Variants of a minibinder against HPr

The target is the bacterial phosphocarrier protein HPr.

Target sequence: MIRKTIVIVNTLGMHARPATMIVKAATKYRSDFRLIKGDTEINGKSIMGVMTLAAEFGSELELVADGVDEEFLINEISELFASKFGEE

Starting binder sequence: MSAEERANRALVRFIWEKLPRRLGTEEERERFYEEFDRRFGPAEDSVDEDGDEALFFEIHAEVVAELAPDLAPEARALAAEYKEAVRRR

This is the structural model for those sequences.
């Protein structure tokens, strides 16, 4: 199991496009994937789940991956956040 | 703020604030999320990035119309607003 804290750095924060990109990426892996903001934990492989975090620019999220390919999953998701989902 | 950005923020606010309150129970919210995911997954495989986002708004409005029909006019308006914003781009 890997836990990693990231910060949302794209200006628009979490909306339909980043949520779709996260889920598309995560569903390639066998590991369980969850996103946590404060007291709220959601299934990282559910598009609507990810949307319900309402995570704005500057928000801190915890990524949790647990499975055989957890490291690859965390690395790919981390790269999406770091690259701002290809947005500003 | 661009019209596209406004539409996206409005959708996030609707999904985070209005929709969960209207659905009421955890079971009803889970049913909505499952139905959306069931429709969106197969459909988004057949469109590009701009199509993915437009499809999100459209399928969201469809599921709202079925499971929270009193909110359907607002959900359709969000979809229309997004589509117009992209067309103008």
């Amino acid at each position: 199991m890997i836990r990693k804290t990231i910060v949302i750095v794209n200006t628009l924060g979490m909306h339909a496009r980043p949520a779709t990109m996260i889920v598309k990426a995560a569903t390639k892996y066998r590991s369980d994937f969850r996103l946590i903001k404060g007291d709220t934990e959601i299934n990282g492989k559910s598009i609507m789940g990810v949307m319900t975090l309402a995570a704005e620019f500057g928000s801190e999220l915890e990524l949790v991956a647990d499975g055989v390919d957890e490291e690859f999953l965390i690395n790919e998701i981390s790269e999406l956040f770091a690259s701002k989902f290809g947005e500003e | 703020m661009s019209a596209e950005e406004r539409a996206n923020r409005a959708l996030v606010r609707f999904i985070w604030e209005k929709l969960p309150r209207r659905l009421g129970t955890e079971e009803e919210r889970e049913r909505f999320y499952e139905e959306f995911d069931r429709r969106f997954g197969p459909a988004e495989d057949s469109v590009d990035e701009d199509g993915d986002e437009a499809l999100f708004f459209e399928i969201h409005a469809e599921v709202v119309a079925e499971l929270a029909p009193d909110l359907a006019p607002e959900a359709r308006a969000l979809a229309a607003e997004y589509k117009e914003a992209v067309r103008r781009r």

All structures and shifts in binding described here are computational predictions, not experimental observations.

Trial 1 makes the change E5M and scores level with the starting binder. On the binder's first helix, glutamate and methionine both rest against target L12, and the more hydrophobic side chain brings no evident advantage. The starting binder remains the template, meaning the best design so far, on which each trial is built.

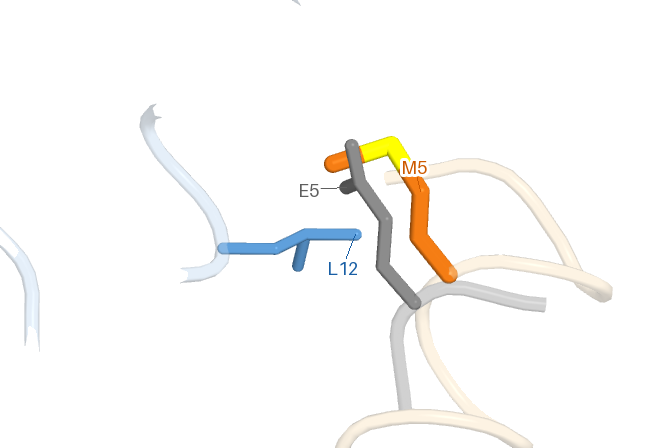
E5M beside target L12, with the old side chain in gray, the new one in orange and the target in blue. The close-ups each come from a single predicted structure, whose polar contacts are dashed; the text goes by what most predictions agree on, which may be fewer bonds.

Trial 2 combines E5I with I15M and is predicted to diminish binding. Both first-helix positions keep their partners, target L12 for residue 5 and target M48 and M51 for residue 15, but binder N8 loses its packing against target H15. A flexible methionine may fit less snugly than the branched I15, though either change could be responsible. Neither is kept.

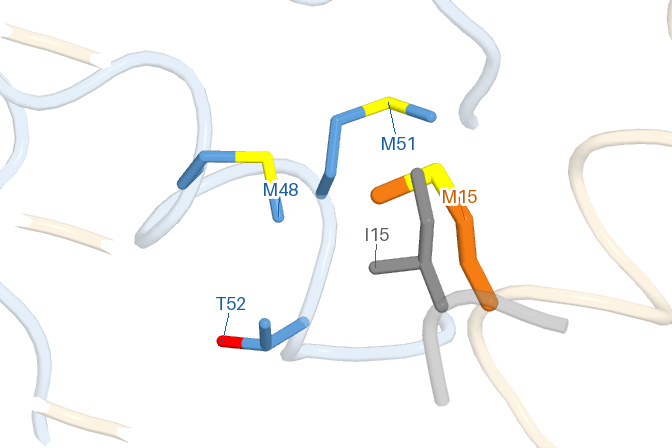
I15M with target M48, M51 and T52.

Trial 3, F32W with F36D, scores far below the template. In the binder's second helix, F32 lies against target M48, and F36 against target I47 and M48. The variant cannot be placed reliably on HPr, so its contacts are unknown. Putting a carboxylate against hydrophobic side chains is a plausible cause, although the bulkier tryptophan may contribute.

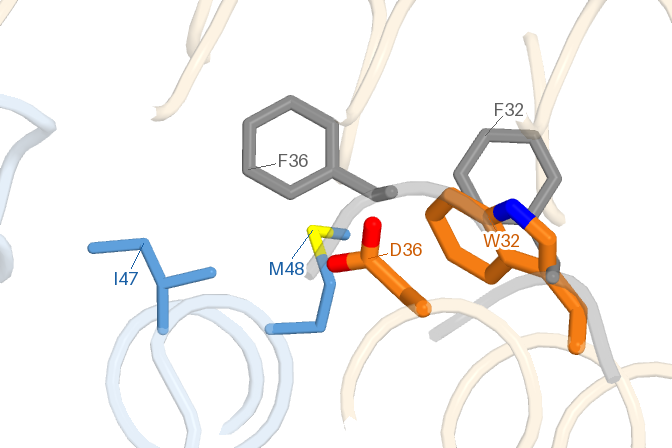
F36D and F32W with target I47 and M48.

Trial 4 pairs W16M with D37H and is predicted to destabilize the complex severely. Binder W16 touches target A54, while binder D37, on the second helix, hydrogen bonds to target S46 and the backbone of I47. No dependable binding mode emerges for the variant. Histidine probably cannot reproduce the geometry of those bonds, but its effect is not separated from that of W16M.

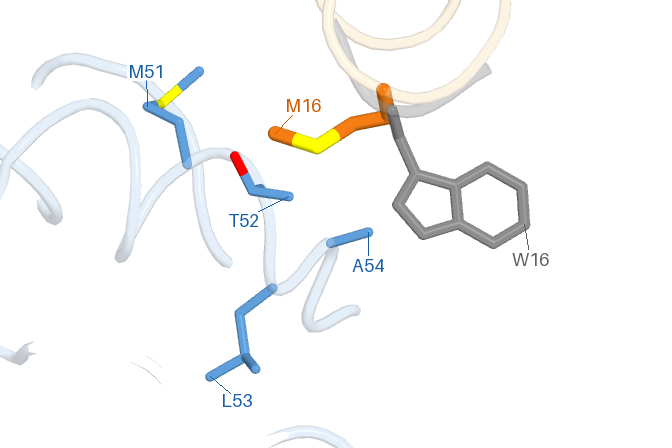
W16M with target M51, T52, L53 and A54.

In trial 5, V12L and F56D are predicted to diminish binding greatly. Binder V12 sits against target H15 and A54, and F56 reaches from the binder's third helix to target A16, I47 and M51. The variant's position on the target is uncertain. Aspartate seems a poor substitute for a ring on this nonpolar surface, and leucine might also crowd position 12.

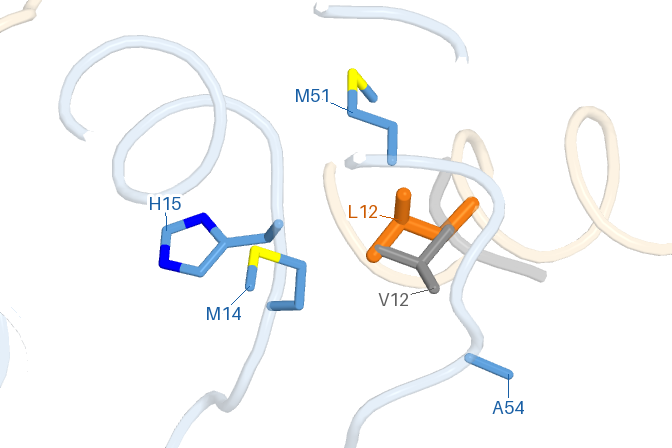
V12L with target M14, H15, M51 and A54.

Trial 6 introduces R21E and E53T, and scores about the same as the template. Binder position 21 has no lasting target contact with either charge. On the third helix, E53 hydrogen bonds to target H15 and lies along R17, whereas the shorter threonine only grazes target A16 and R17. The glutamate's contacts therefore appear dispensable. The template stays as it is.

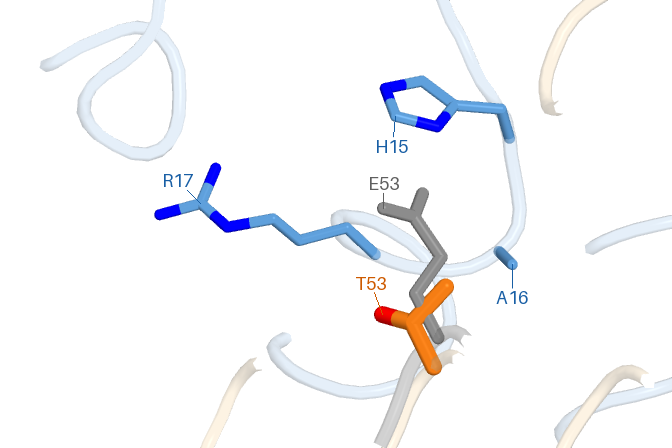
E53T with target H15, A16 and R17.

Trial 7, W16R alone, is predicted to boost binding. Arginine rests against target A54 as tryptophan does, and the contacts that differ lie elsewhere: binder E49 meets target M21, binder D50 forms a salt bridge with target R17, and binder V12 leaves target A54. A long side chain with a polar tip may suit this target loop, but the local contacts do not explain the gain. R16 enters the template.

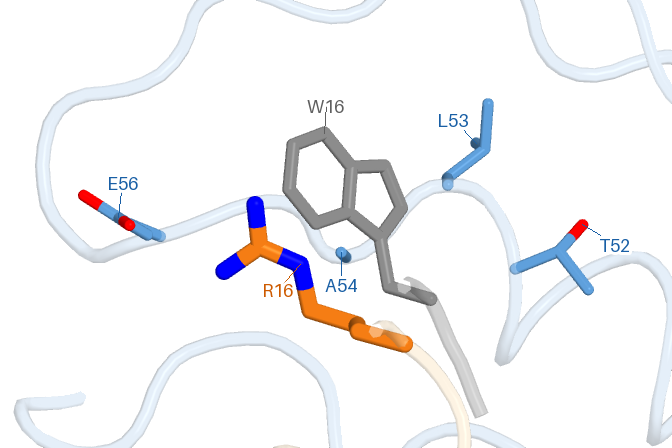
W16R with target T52, L53, A54 and E56.

Trial 8 makes R9L and E44M, which together are predicted to stabilize the complex. Leucine turns a glancing contact between the first helix and target L12 into proper packing. On the second helix, E44 has no persistent partner in this template, although it pairs with target K24 in the starting complex. M44 lies against target K24 and I47, and its backbone hydrogen bonds to K24. Added nonpolar contact at either site could account for the gain, and both changes are carried forward.

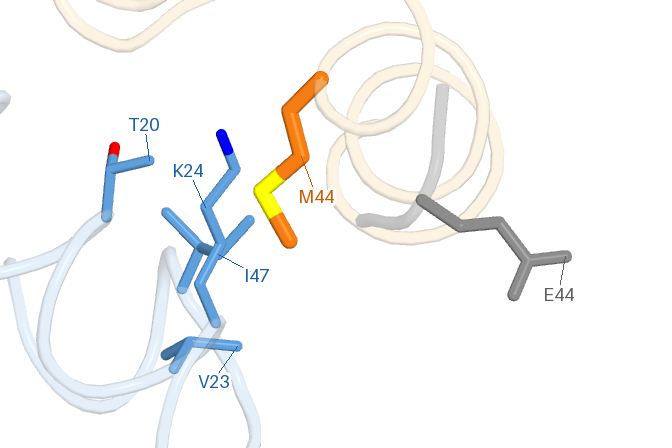
E44M with target T20, V23, K24 and I47, the old binder overlaid on the new pose.

Trial 9, I15T with F36N, scores far below the new template. Binder I15 covers target M48 and M51, but threonine only brushes M48 and T52. Asparagine at 36 keeps target M48 and gives up I47. Binder L9, M44 and F56 also lose contacts, and new hydrogen bonds from binder R16 to the target backbone at M14 and M51 do not make up the difference. Smaller polar side chains probably leave the hydrophobic patch poorly covered.

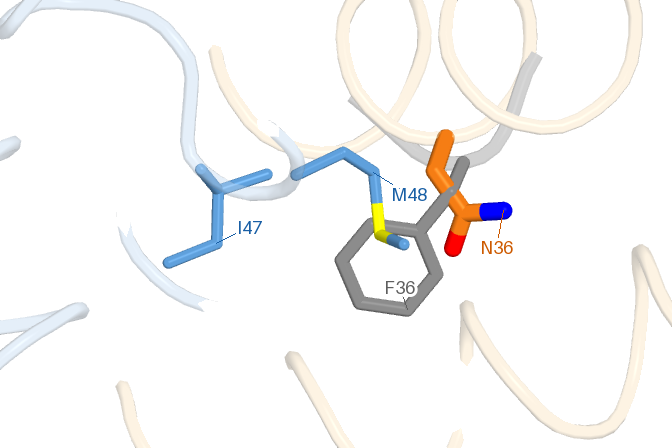
F36N with target I47 and M48.

Trial 10 combines E5D with D52N and scores above the template. The shorter D5 still reaches target L12. On the third helix, N52 keeps the contact with target T20 but forfeits the salt bridge to K24, while binder M44 gains target V23 and binder E49 regains target M21. Closer packing nearby may outweigh the lost charge pair, though neither change can be credited alone. Both join the template.

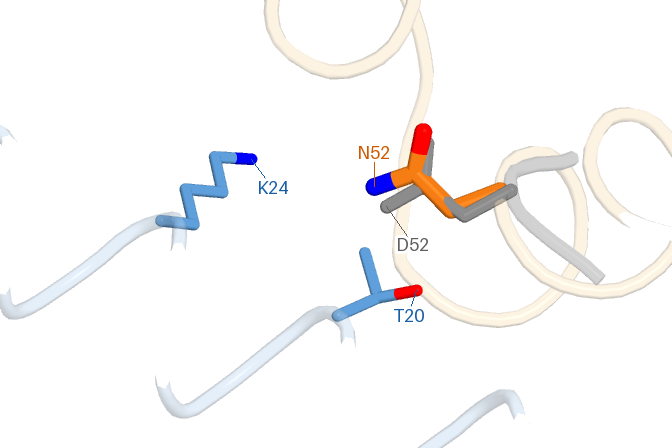
D52N with target T20 and K24.

In trial 11, D45Q and E53G leave predicted binding essentially unchanged. Binder residue 45 skims target K24 in either form, and glycine removes the light contacts of E53 with target H15, A16 and R17. Binder E49 gains a salt bridge to target R17, which may offset losses that include the hydrogen bond from binder N8 to target H15. The pair is not adopted.

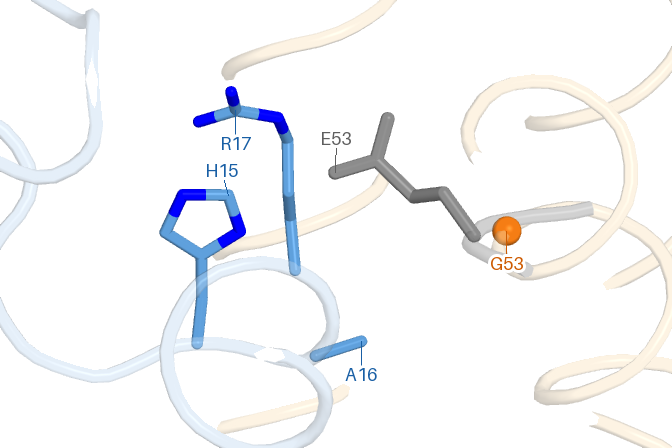
E53G with target H15, A16 and R17.

Trial 12, D5V with L19W, is predicted to destabilize the complex sharply. Valine retains the contact with target L12. Further along the first helix, L19 hardly reaches target M48, whereas tryptophan presses against M48 and T52. Other contacts appear as well, although binder M44 loses target T20. The contacts do not readily explain so large a drop; one possibility is that the bulky ring strains the fit.

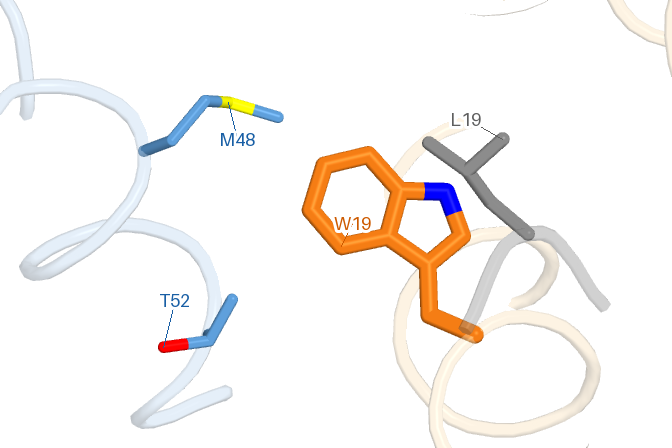
L19W with target M48 and T52.

Trial 13 pairs N8E with R16F and is predicted to diminish binding substantially. In the template, binder N8 both touches and hydrogen bonds to target H15, and binder R16 meets target A54. The variant yields no trustworthy arrangement to compare. A longer, charged residue may disrupt the fit at H15, or phenylalanine may sit badly by A54, and this trial cannot distinguish the two.

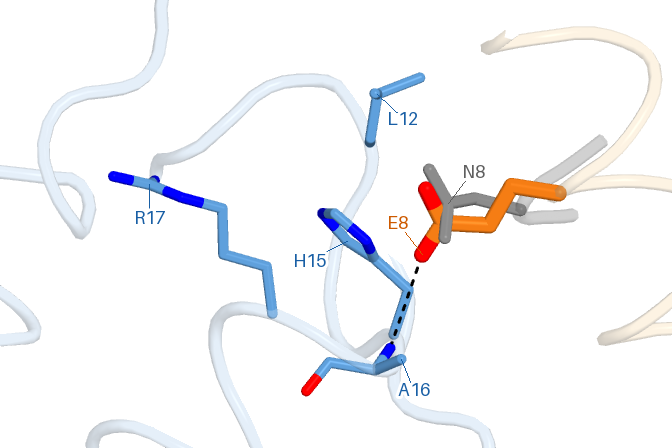
N8E with target L12, H15, A16 and R17.

Trial 14 restores the starting tryptophan with R16W and scores on a par with the template. Either side chain lies against target A54. The advantage of arginine in trial 7 thus seems to depend on the surrounding sequence, which has since changed. R16 stays.

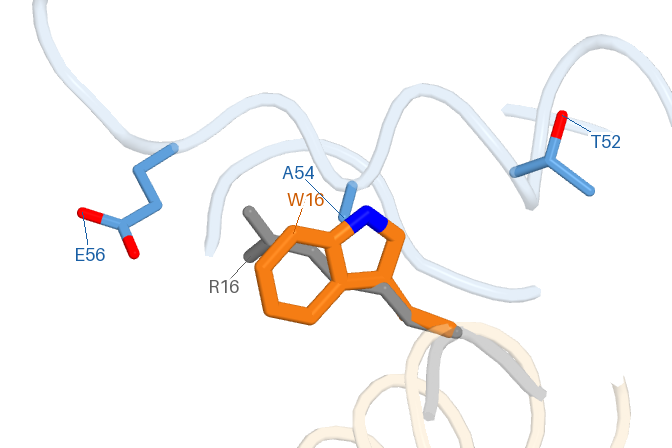
R16W with target T52, A54 and E56.

Trial 15, F36W, scores below the template. Tryptophan contacts target I47 and M48 just as phenylalanine does, so no lost partner explains the result. Because the change is made alone, it points to a preference for phenylalanine here, perhaps because the larger ring fits the space less well.

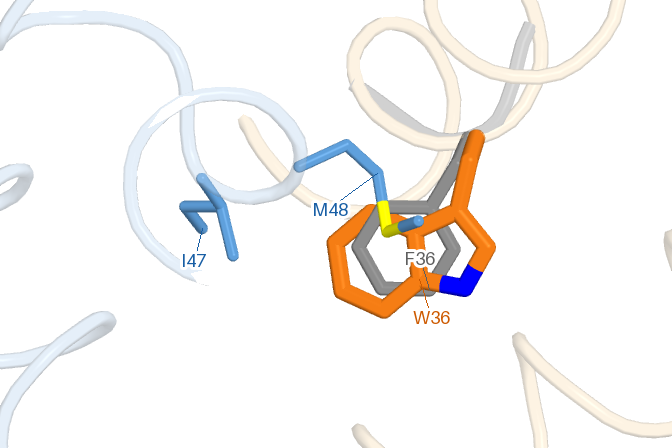
F36W with target I47 and M48.

Trial 16 makes Y33S, with no appreciable effect on predicted binding. The second-helix tyrosine touches target M48 and T52, and serine keeps only M48. Meanwhile binder R16 gains a salt bridge to target E56, and binder E49 parts from target M21. An aromatic ring appears unnecessary at position 33, but serine is not carried forward.

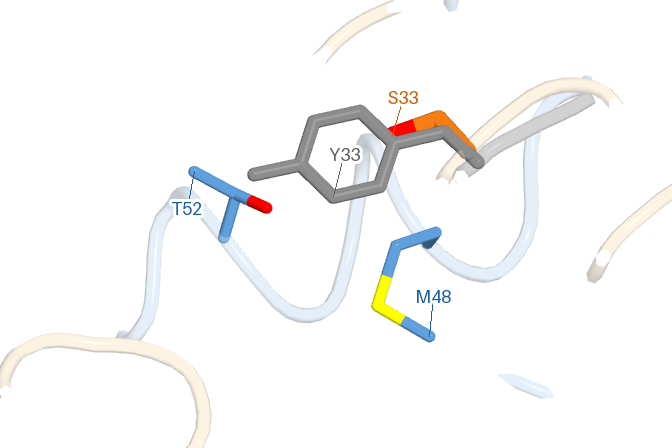
Y33S with target M48 and T52.

In trial 17, Y33K and D45F are predicted to boost binding. Lysine preserves the tyrosine's contacts with target M48 and T52, presumably through its long hydrocarbon stem. F45, also on the second helix, settles against target K24, which aspartate only skims, and binder F56 adds target M48. A ring lying along the stem of K24 is a reasonable explanation, although D45F is not tested alone. Both changes enter the template.

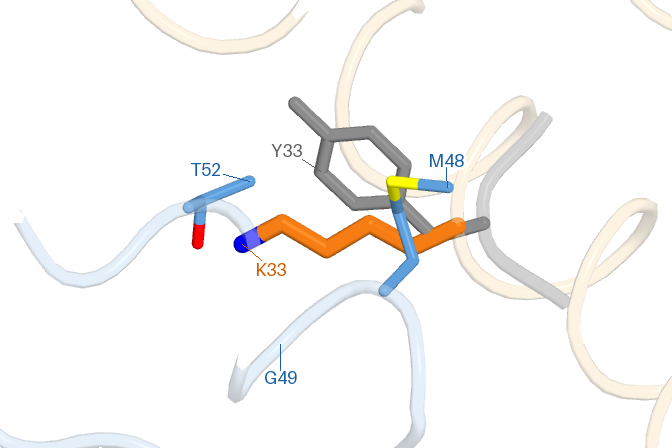
Y33K with target M48, G49 and T52.

Trial 18, F40Y with E49D, scores about even with the template. Tyrosine maintains the second helix's contacts with target T20 and I47 and adds a hydrogen bond to T20. Binder residue 49 trades faint contacts with target R17 and M21 for one with K24. Binder D50 loses its salt bridge to target R17 and binder F56 loses target M48, so gains and losses may cancel. Neither change is kept.

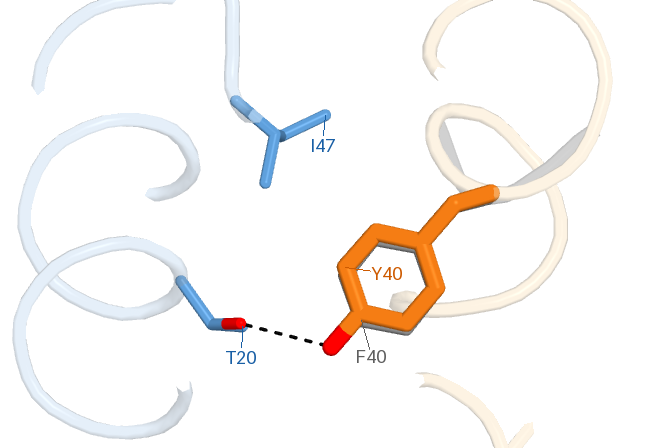
F40Y with target T20 and I47.

Trial 19 makes E53T on its own and is predicted to leave the stability of the complex much the same. Glutamate lies along target R17, while threonine makes only marginal contact with target A16 and R17. The salt bridge between binder D50 and target R17 again disappears without an evident cost, suggesting that it contributes little. The template keeps E53.

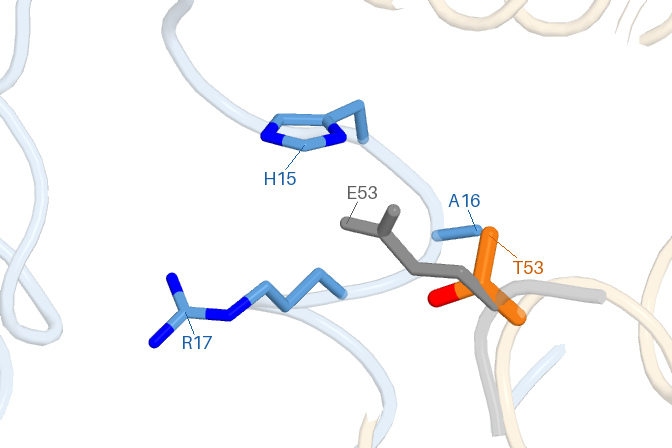
E53T with target H15, A16 and R17.

The best design overall comes from trial 17 and carries E5D, R9L, W16R, Y33K, E44M, D45F and D52N. It scores far above the starting binder, and its interface is predicted with confidence.

Final binder sequence: MSAEDRANLALVRFIREKLPRRLGTEEERERFKEEFDRRFGPAMFSVDEDGNEALFFEIHAEVVAELAPDLAPEARALAAEYKEAVRRR

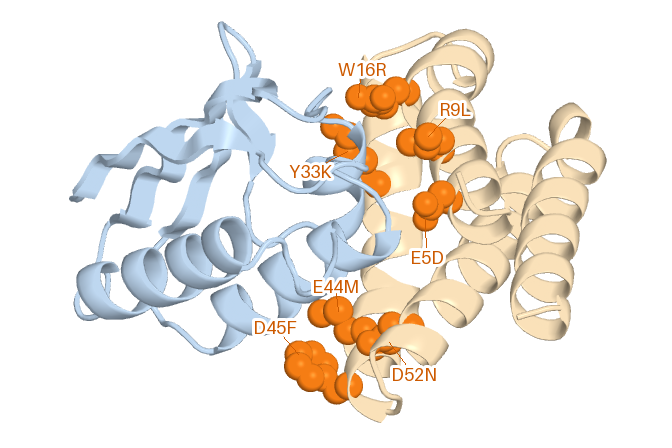
The final complex, with HPr in pale blue, the binder in pale orange and the side chains that differ from the start as orange spheres.

The predictions favor a binder that covers target I47, M48 and M51 with well-fitted hydrophobic side chains, here I15, F32, F36, F40 and F56. Phenylalanine is preferred to tryptophan at 36, while tyrosine appears tolerated at 40. Beside this core, short polar residues supply hydrogen bonds: binder D37 to target S46 and the backbone of I47 and M48, and binder N8 to target H15. Both look worth preserving, although each is only replaced alongside another change.

Around the core, the favored designs add nonpolar contact, with binder L9 on target L12, binder M44 among target T20, V23, K24 and I47, and binder F45 on target K24. They also place a neutral N52 by target T20. Each of these arrives as part of a pair, so its individual share is uncertain. Binder positions 33 and 53 accept quite different side chains, position 16 takes arginine or tryptophan in the later template, and salt bridges to target R17 and K24 appear optional.

The predictions argue most consistently against small polar or charged residues at binder positions 15, 36 and 56, since every variant carrying one scores far lower. Tryptophan at 19 or 32 is also suspect, though neither is tested alone. For this target, a close fit over the hydrophobic patch seems to matter more than extra bulk or additional contacts.